Student: An arginine beside a patch of hydrophobic side chains marks this site on D-aminoacyl-tRNA deacylase from Cutibacterium acnes. Facing it is a 79-residue minibinder.

Target: MRVVIQRATSAEVVVEGRTVGSLTTPGLVVLVGVTGTDTATTAEKLAEKVWGLRILSEEKSASDLNAPLLVVSQFTLYASTRKGRRPSWSAAAPGPVSEPLVDHFVTHLRSLGAHVETGIFGADMKVGLVNDGPMTILIDTDDWH

Starting binder: GMIIIDPPNPDKTVTIRQLDEDGDVIKKVKVEVEEKDGVYRYEIVIQDKNSDFAWVLEAEVKGNRTTYDIKNPGYYSSQ

How do they meet?

Tutor: All the structures and binding changes here are computed, with none measured. The binder pairs backbone to backbone with the target: its first strand with target T136 and L138, its sixth with target T76 and A79, and its seventh with target M125, V127 and L129. Binder W55 lies against that arginine, target R2, and neighbouring V4, L77 and L138.

Student: What happens with T67I, D69T and K71P?

Tutor: The modelled interface deteriorates, so the start remains the running best. On the seventh strand, D69T removes a salt bridge to target K126. The loop proline gains a backbone hydrogen bond to target Q74, but the binder shifts and its I3 unpairs from target L138.

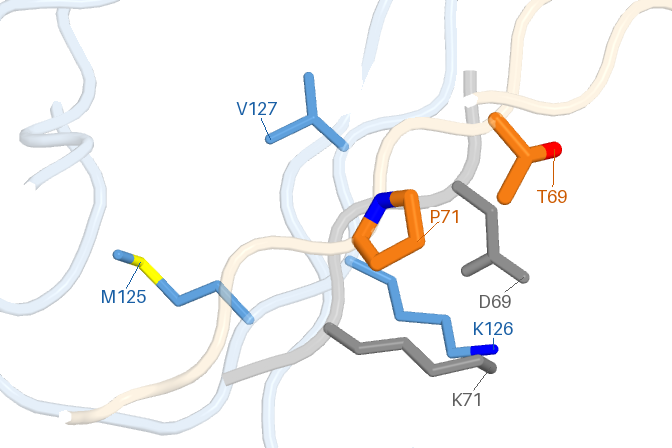
D69T and K71P near target M125, K126 and V127, with the old binder laid onto the new pose; old side chains are gray, new ones orange and target residues blue. Each close-up shows one of several predicted models, with close polar atoms joined by dashes; a bond that most other predictions lack is treated as absent in the text.

Student: And W55F, D69T and I70V?

Tutor: This step brings a predicted gain and becomes the running best. The smaller F55 keeps target L77 and L138, while binder F53 moves against target R2 and D140. Binder T69 hydrogen-bonds to target K126 in place of the salt bridge, and V70 stays paired with target M125. No single edit can take the credit.

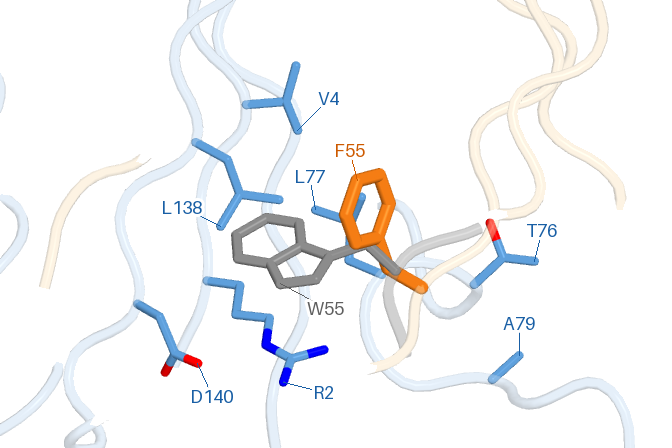
W55F among target R2, V4, L77, L138 and D140.

Student: What about F53T, F55W and R65W?

Tutor: The modelled interface improves, and all three carry forward. Loop residue T53 hydrogen-bonds to target R2, the restored W55 reaches target R2, V4 and I139 again, and binder D48 gains a salt bridge to R2. On the seventh strand, W65 covers target G128 to V130, where arginine made only glancing contact. A small residue at 53 may leave room for the larger ring at 55.

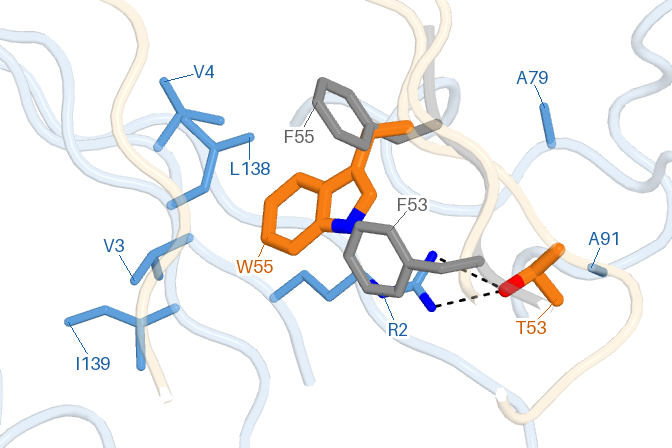
F55W and F53T with target R2, V4, A91 and L138.

Student: How do G1W, L57Y and K71T fare?

Tutor: They give a large predicted loss. The terminal tryptophan gains contact with target I139, but sixth-strand residue 57 trades target V4 for M135, and binder I3 and I4 lose their hold on target L138 and M135. Position 71 stays peripheral. The added bulk may displace the first strand.

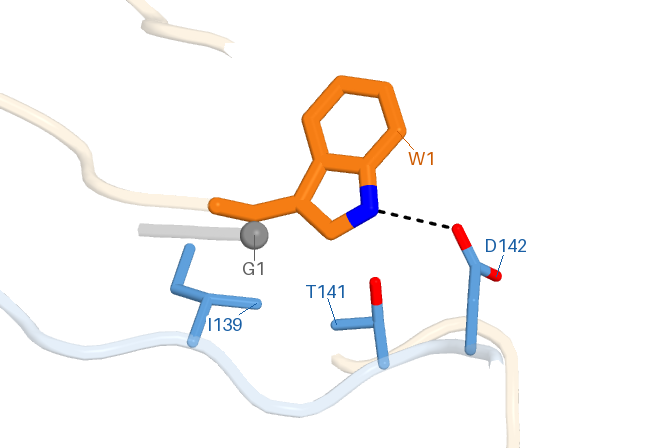
G1W beside target I139, T141 and D142.

Student: What comes of V45F, N64V and Y75T?

Tutor: A large predicted loss, with no reliable placement of the binder. Previously, loop residues N64 and Y75 made backbone hydrogen bonds to target N131 and G95, while V45 only brushed target P87. Without a trustworthy structure, the cause stays open.

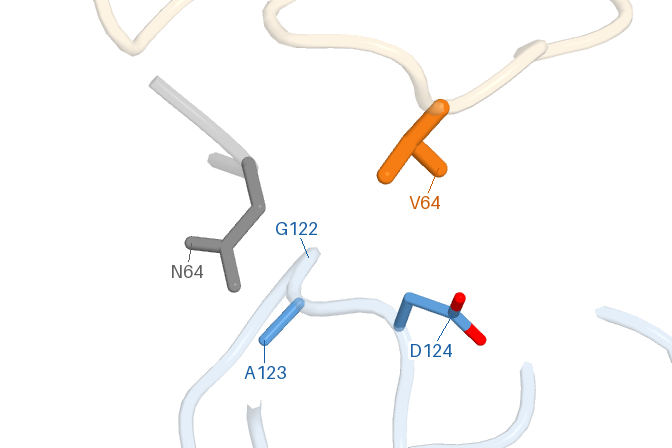
N64V with target G122, A123 and D124, the old binder laid onto the new pose.

Student: Suppose the edits are T53H and V70I?

Tutor: The modelled interface deteriorates sharply. Isoleucine adds contact with target L31 and V72, but histidine leaves target R2 for L77, Y78 and P87. The salt bridge from binder D48 disappears, as does the pairing of A54 with target A79. The extra packing apparently cannot offset this rearrangement.

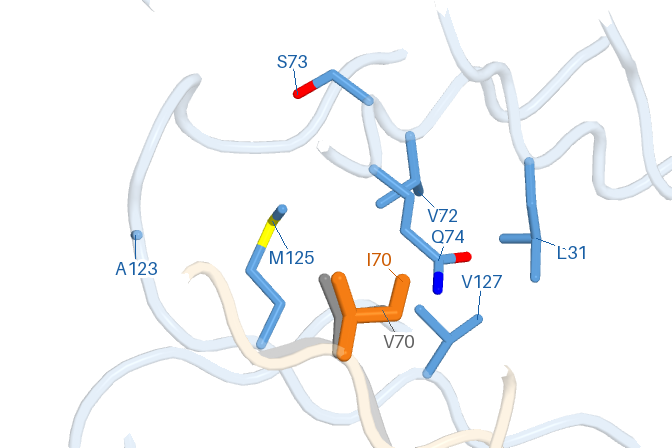
V70I among target L31, V72, Q74 and M125.

Student: And the loop edits N64D and N72M?

Tutor: The result is a predicted loss. Both positions keep their backbone hydrogen bonds, to target N131 and D124 respectively, and methionine still rests on target G122. Binder T66 loses a hydrogen bond to N131, but these contacts do not clearly explain the outcome.

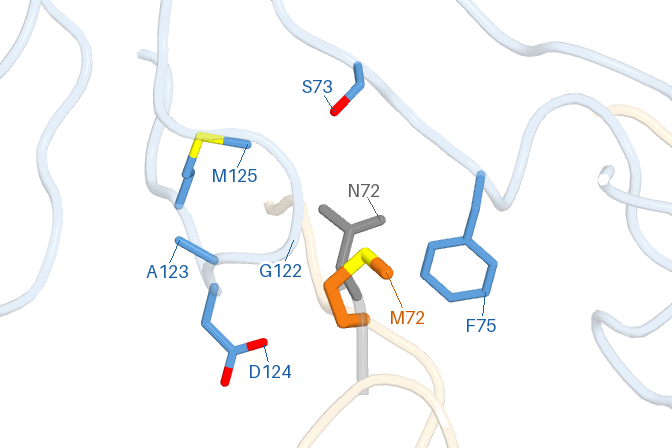
N72M near target F75, G122, A123 and D124.

Student: What do N64F, N72T and P73W do?

Tutor: They cause a large predicted loss and leave the binder's position uncertain. In the running best, these loop residues meet target N131, G122 and F75 respectively. Two big rings may be hard to accommodate there, though that is only an inference.

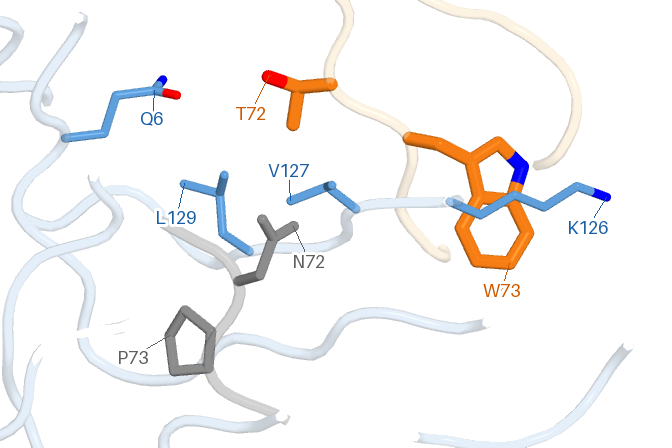
N72T and P73W with target Q6, K126, V127 and L129, the old binder laid onto the new pose.

Student: How about I4Q with L57I?

Tutor: The modelled interface deteriorates greatly. First-strand Q4 keeps target M135 and adds a hydrogen bond to the backbone of target P134, while residue 57 moves from target V4 to L138. Both replacements of L57 have left V4, which hints that leucine's shape matters, but neither came alone.

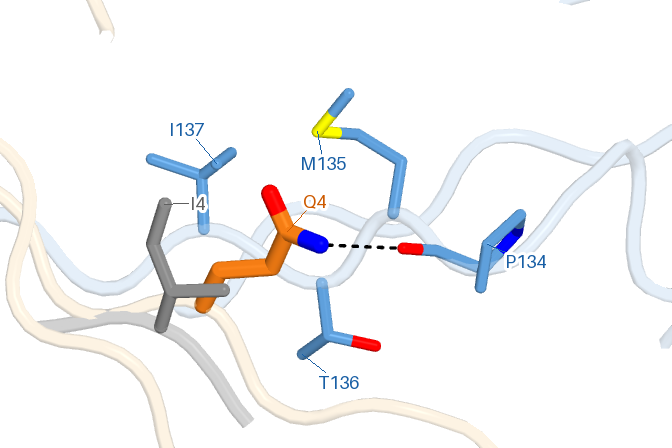
I4Q alongside target P134, M135, T136 and I137.

Student: What follows from V45Y and V56S?

Tutor: Predicted binding is essentially unchanged, so the running best stands. On the fifth strand, Y45 reaches target R82. Serine at 56 gives up target W89 but preserves the hydrogen bonds to target T76, which come from the backbone and so need no particular side chain.

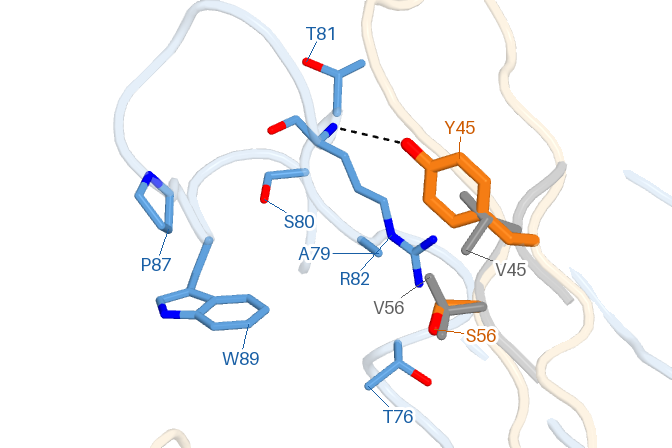
V56S and V45Y with target T76, R82, P87 and W89.

Student: And R17T, P73L and Y75V?

Tutor: The modelled interface holds about level, and the edits are not kept. Position 17 had little contact to lose. Binder V75 gives up target G95 and F121, but it and L73 both lie against target F75 and W89, perhaps an even exchange.

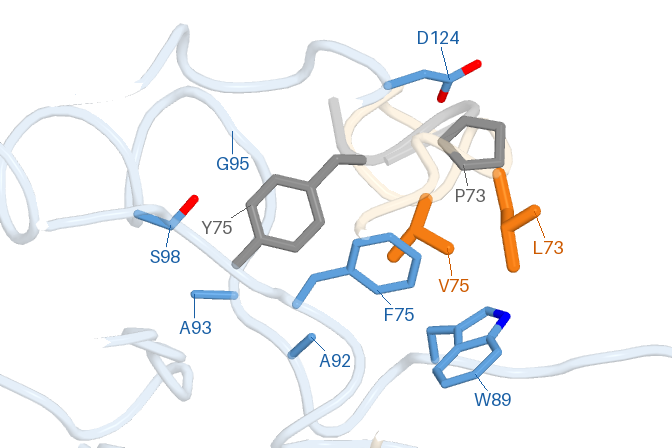
Y75V and P73L near target F75, W89 and G95.

Student: Where do I3W and N50R lead?

Tutor: Probably to a predicted loss, so neither is retained. Binder W3 keeps the pairing with target L138 and also touches D140, while loop residue R50 forms a salt bridge to target D143. Hydrogen bonds from binder Q47 and Y68 vanish, though the contacts give no clear explanation.

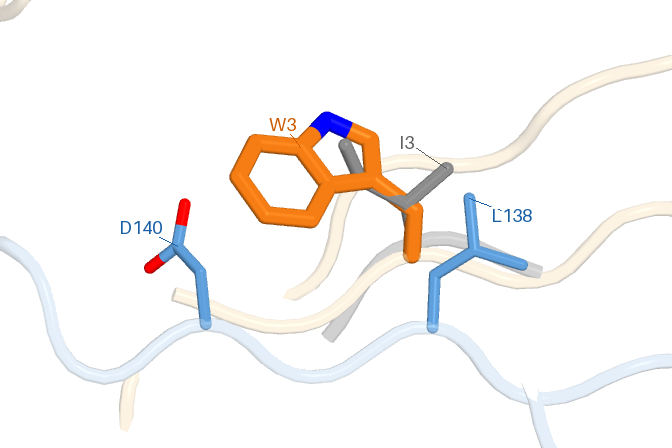
I3W beside target L138 and D140.

Student: What about A54L, W55M and T66K?

Tutor: The predicted loss is large, and no dependable arrangement emerges. Binder A54 and T66 had paired with target A79 and L129, and W55 had covered the patch around target L77. Altering two pairing strands together may be too disruptive.

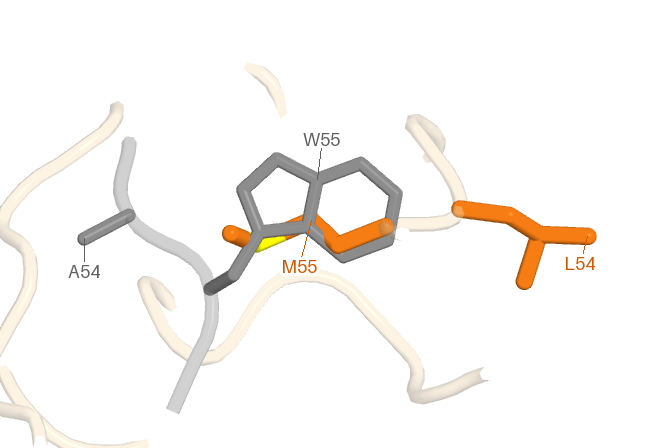
W55M and A54L, with the old binder laid onto the new pose.

Student: How does the step with T13I and Y68F turn out?

Tutor: A slight predicted gain makes it the running best. Binder F68 gives up tyrosine's hydrogen bonds to target Q6 and T136, yet still sits against target L31 and L129 and pairs with V127. The hydroxyl seems dispensable in these hydrophobic surroundings. Second-strand position 13 has no consistent target contact before or after, but could contribute indirectly.

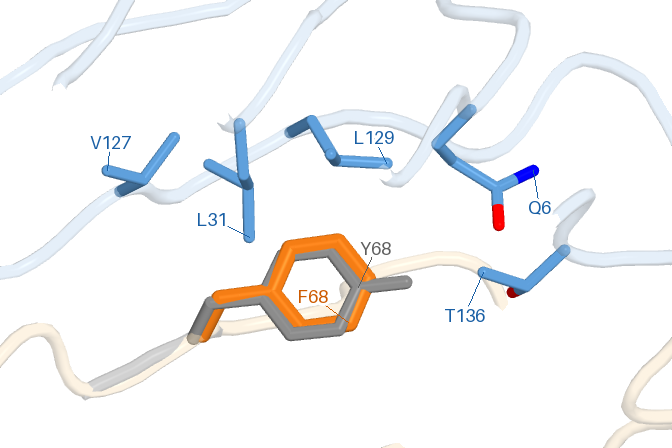
Y68F among target Q6, L31, V127, L129 and T136.

Student: And D52L, W65K and T66L?

Tutor: The modelled interface deteriorates severely, and the binder cannot be placed with confidence. Loop residue D52 had bonded to the backbone of target T81, W65 had spread over target E12 and G128 to V130, and T66 had paired with target L129. Both steps replacing T66 end this way, although other edits accompany each.

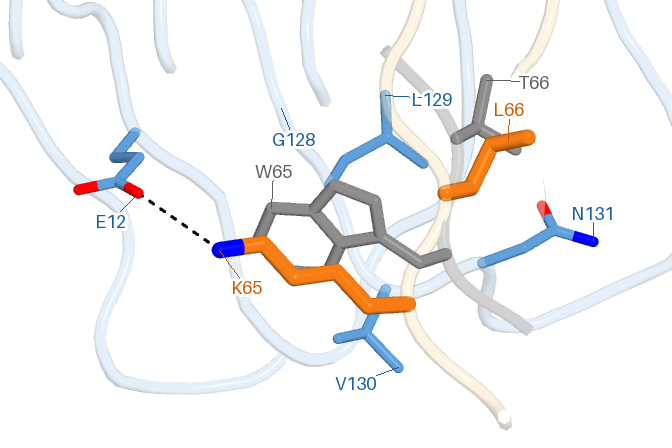
W65K and T66L with target E12, G128, L129, V130 and N131.

Student: What is the effect of W65R, T67I and N72A?

Tutor: A large predicted loss. Arginine only grazes the target strand that tryptophan covered, while residue 67 still touches target K126. Alanine keeps the backbone bond to target D124 but lacks the amide with which N72 hydrogen-bonded to the backbones of target F75, G122 and A123. Losing either the ring or the amide could matter.

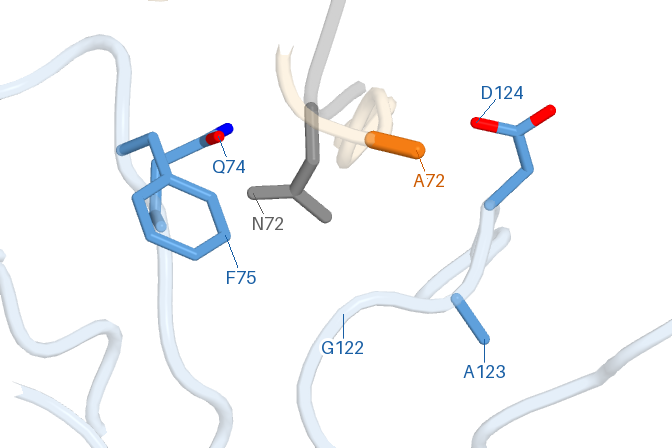
N72A near target F75, G122, A123 and D124.

Student: How do I5Q, I46V and F68M compare?

Tutor: The modelled interface deteriorates markedly. Polar Q5 leaves target L138 and adds a hydrogen bond to T136, while binder I3 loses its pairing. Methionine at 68 no longer reaches target L129, and position 46 remains marginal. A new hydrogen bond may be poor compensation for lost hydrophobic packing.

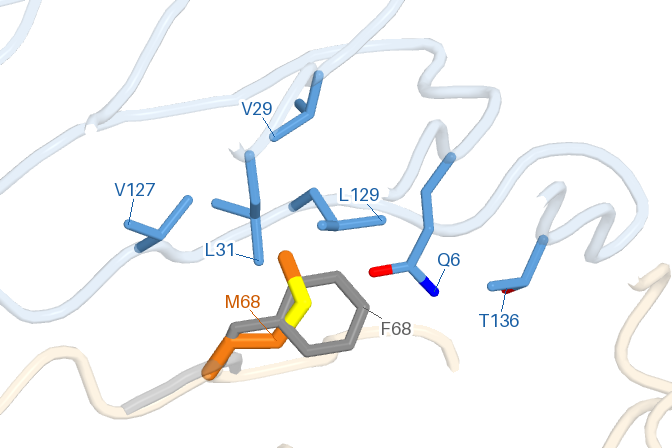
F68M among target Q6, L31, V127 and L129.

Student: What happens with D48K and K71P?

Tutor: They produce a large predicted loss. Reversing the charge at loop position 48 removes a close approach to the like-charged target D140, but also the salt bridge to target R2; lysine turns to target D142. Proline gains target F75 and T76, yet binder I3 and I4 lose packing, as in the earlier step containing K71P.

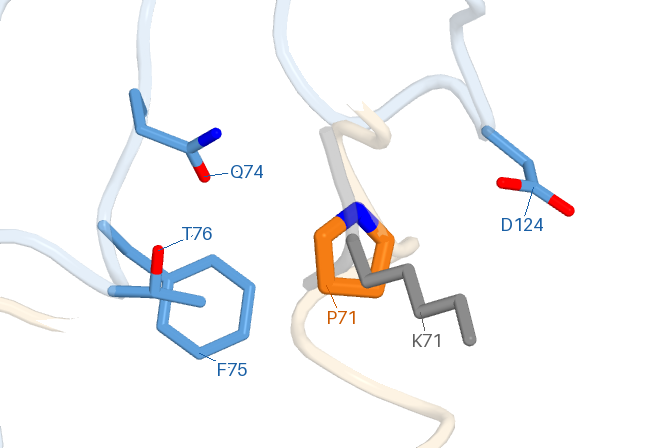
K71P beside target Q74, F75, T76 and D124.

Student: Which design is best overall?

Tutor: The one carrying T13I, F53T, R65W, Y68F, D69T and I70V, with W55 restored. It shows a large predicted gain over the start, and its interface is modelled with confidence.

Final binder: GMIIIDPPNPDKIVTIRQLDEDGDVIKKVKVEVEEKDGVYRYEIVIQDKNSDTAWVLEAEVKGNWTTFTVKNPGYYSSQ

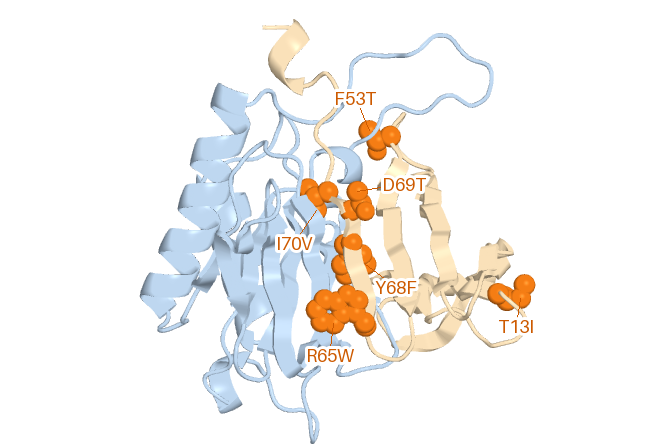
The whole final complex, with the target pale blue, the binder pale orange and side chains that differ from the start as orange spheres.

Student: So what does this target want from a binder?

Tutor: The predictions favor backbone pairing along three target stretches: T136 to L138, T76 to A79, and M125 to N131. Because edits came in groups, side-chain preferences are inferences. They point to hydrophobic binder residues at 3 to 5, leucine at 57, and rings at 55 against target L77 and L138, at 65 over target G128 to V130, and at 68 against target L31. Valine suffices at 70.

Among polar residues, they favor binder D48 and a small hydrogen-bonding T53 around target R2, threonines at 66 and 69, and N72 facing the target backbone near G122. They argue against proline at 71, positive charge at 48 or 65, and bulky additions that gain a local contact while unsettling the paired strands.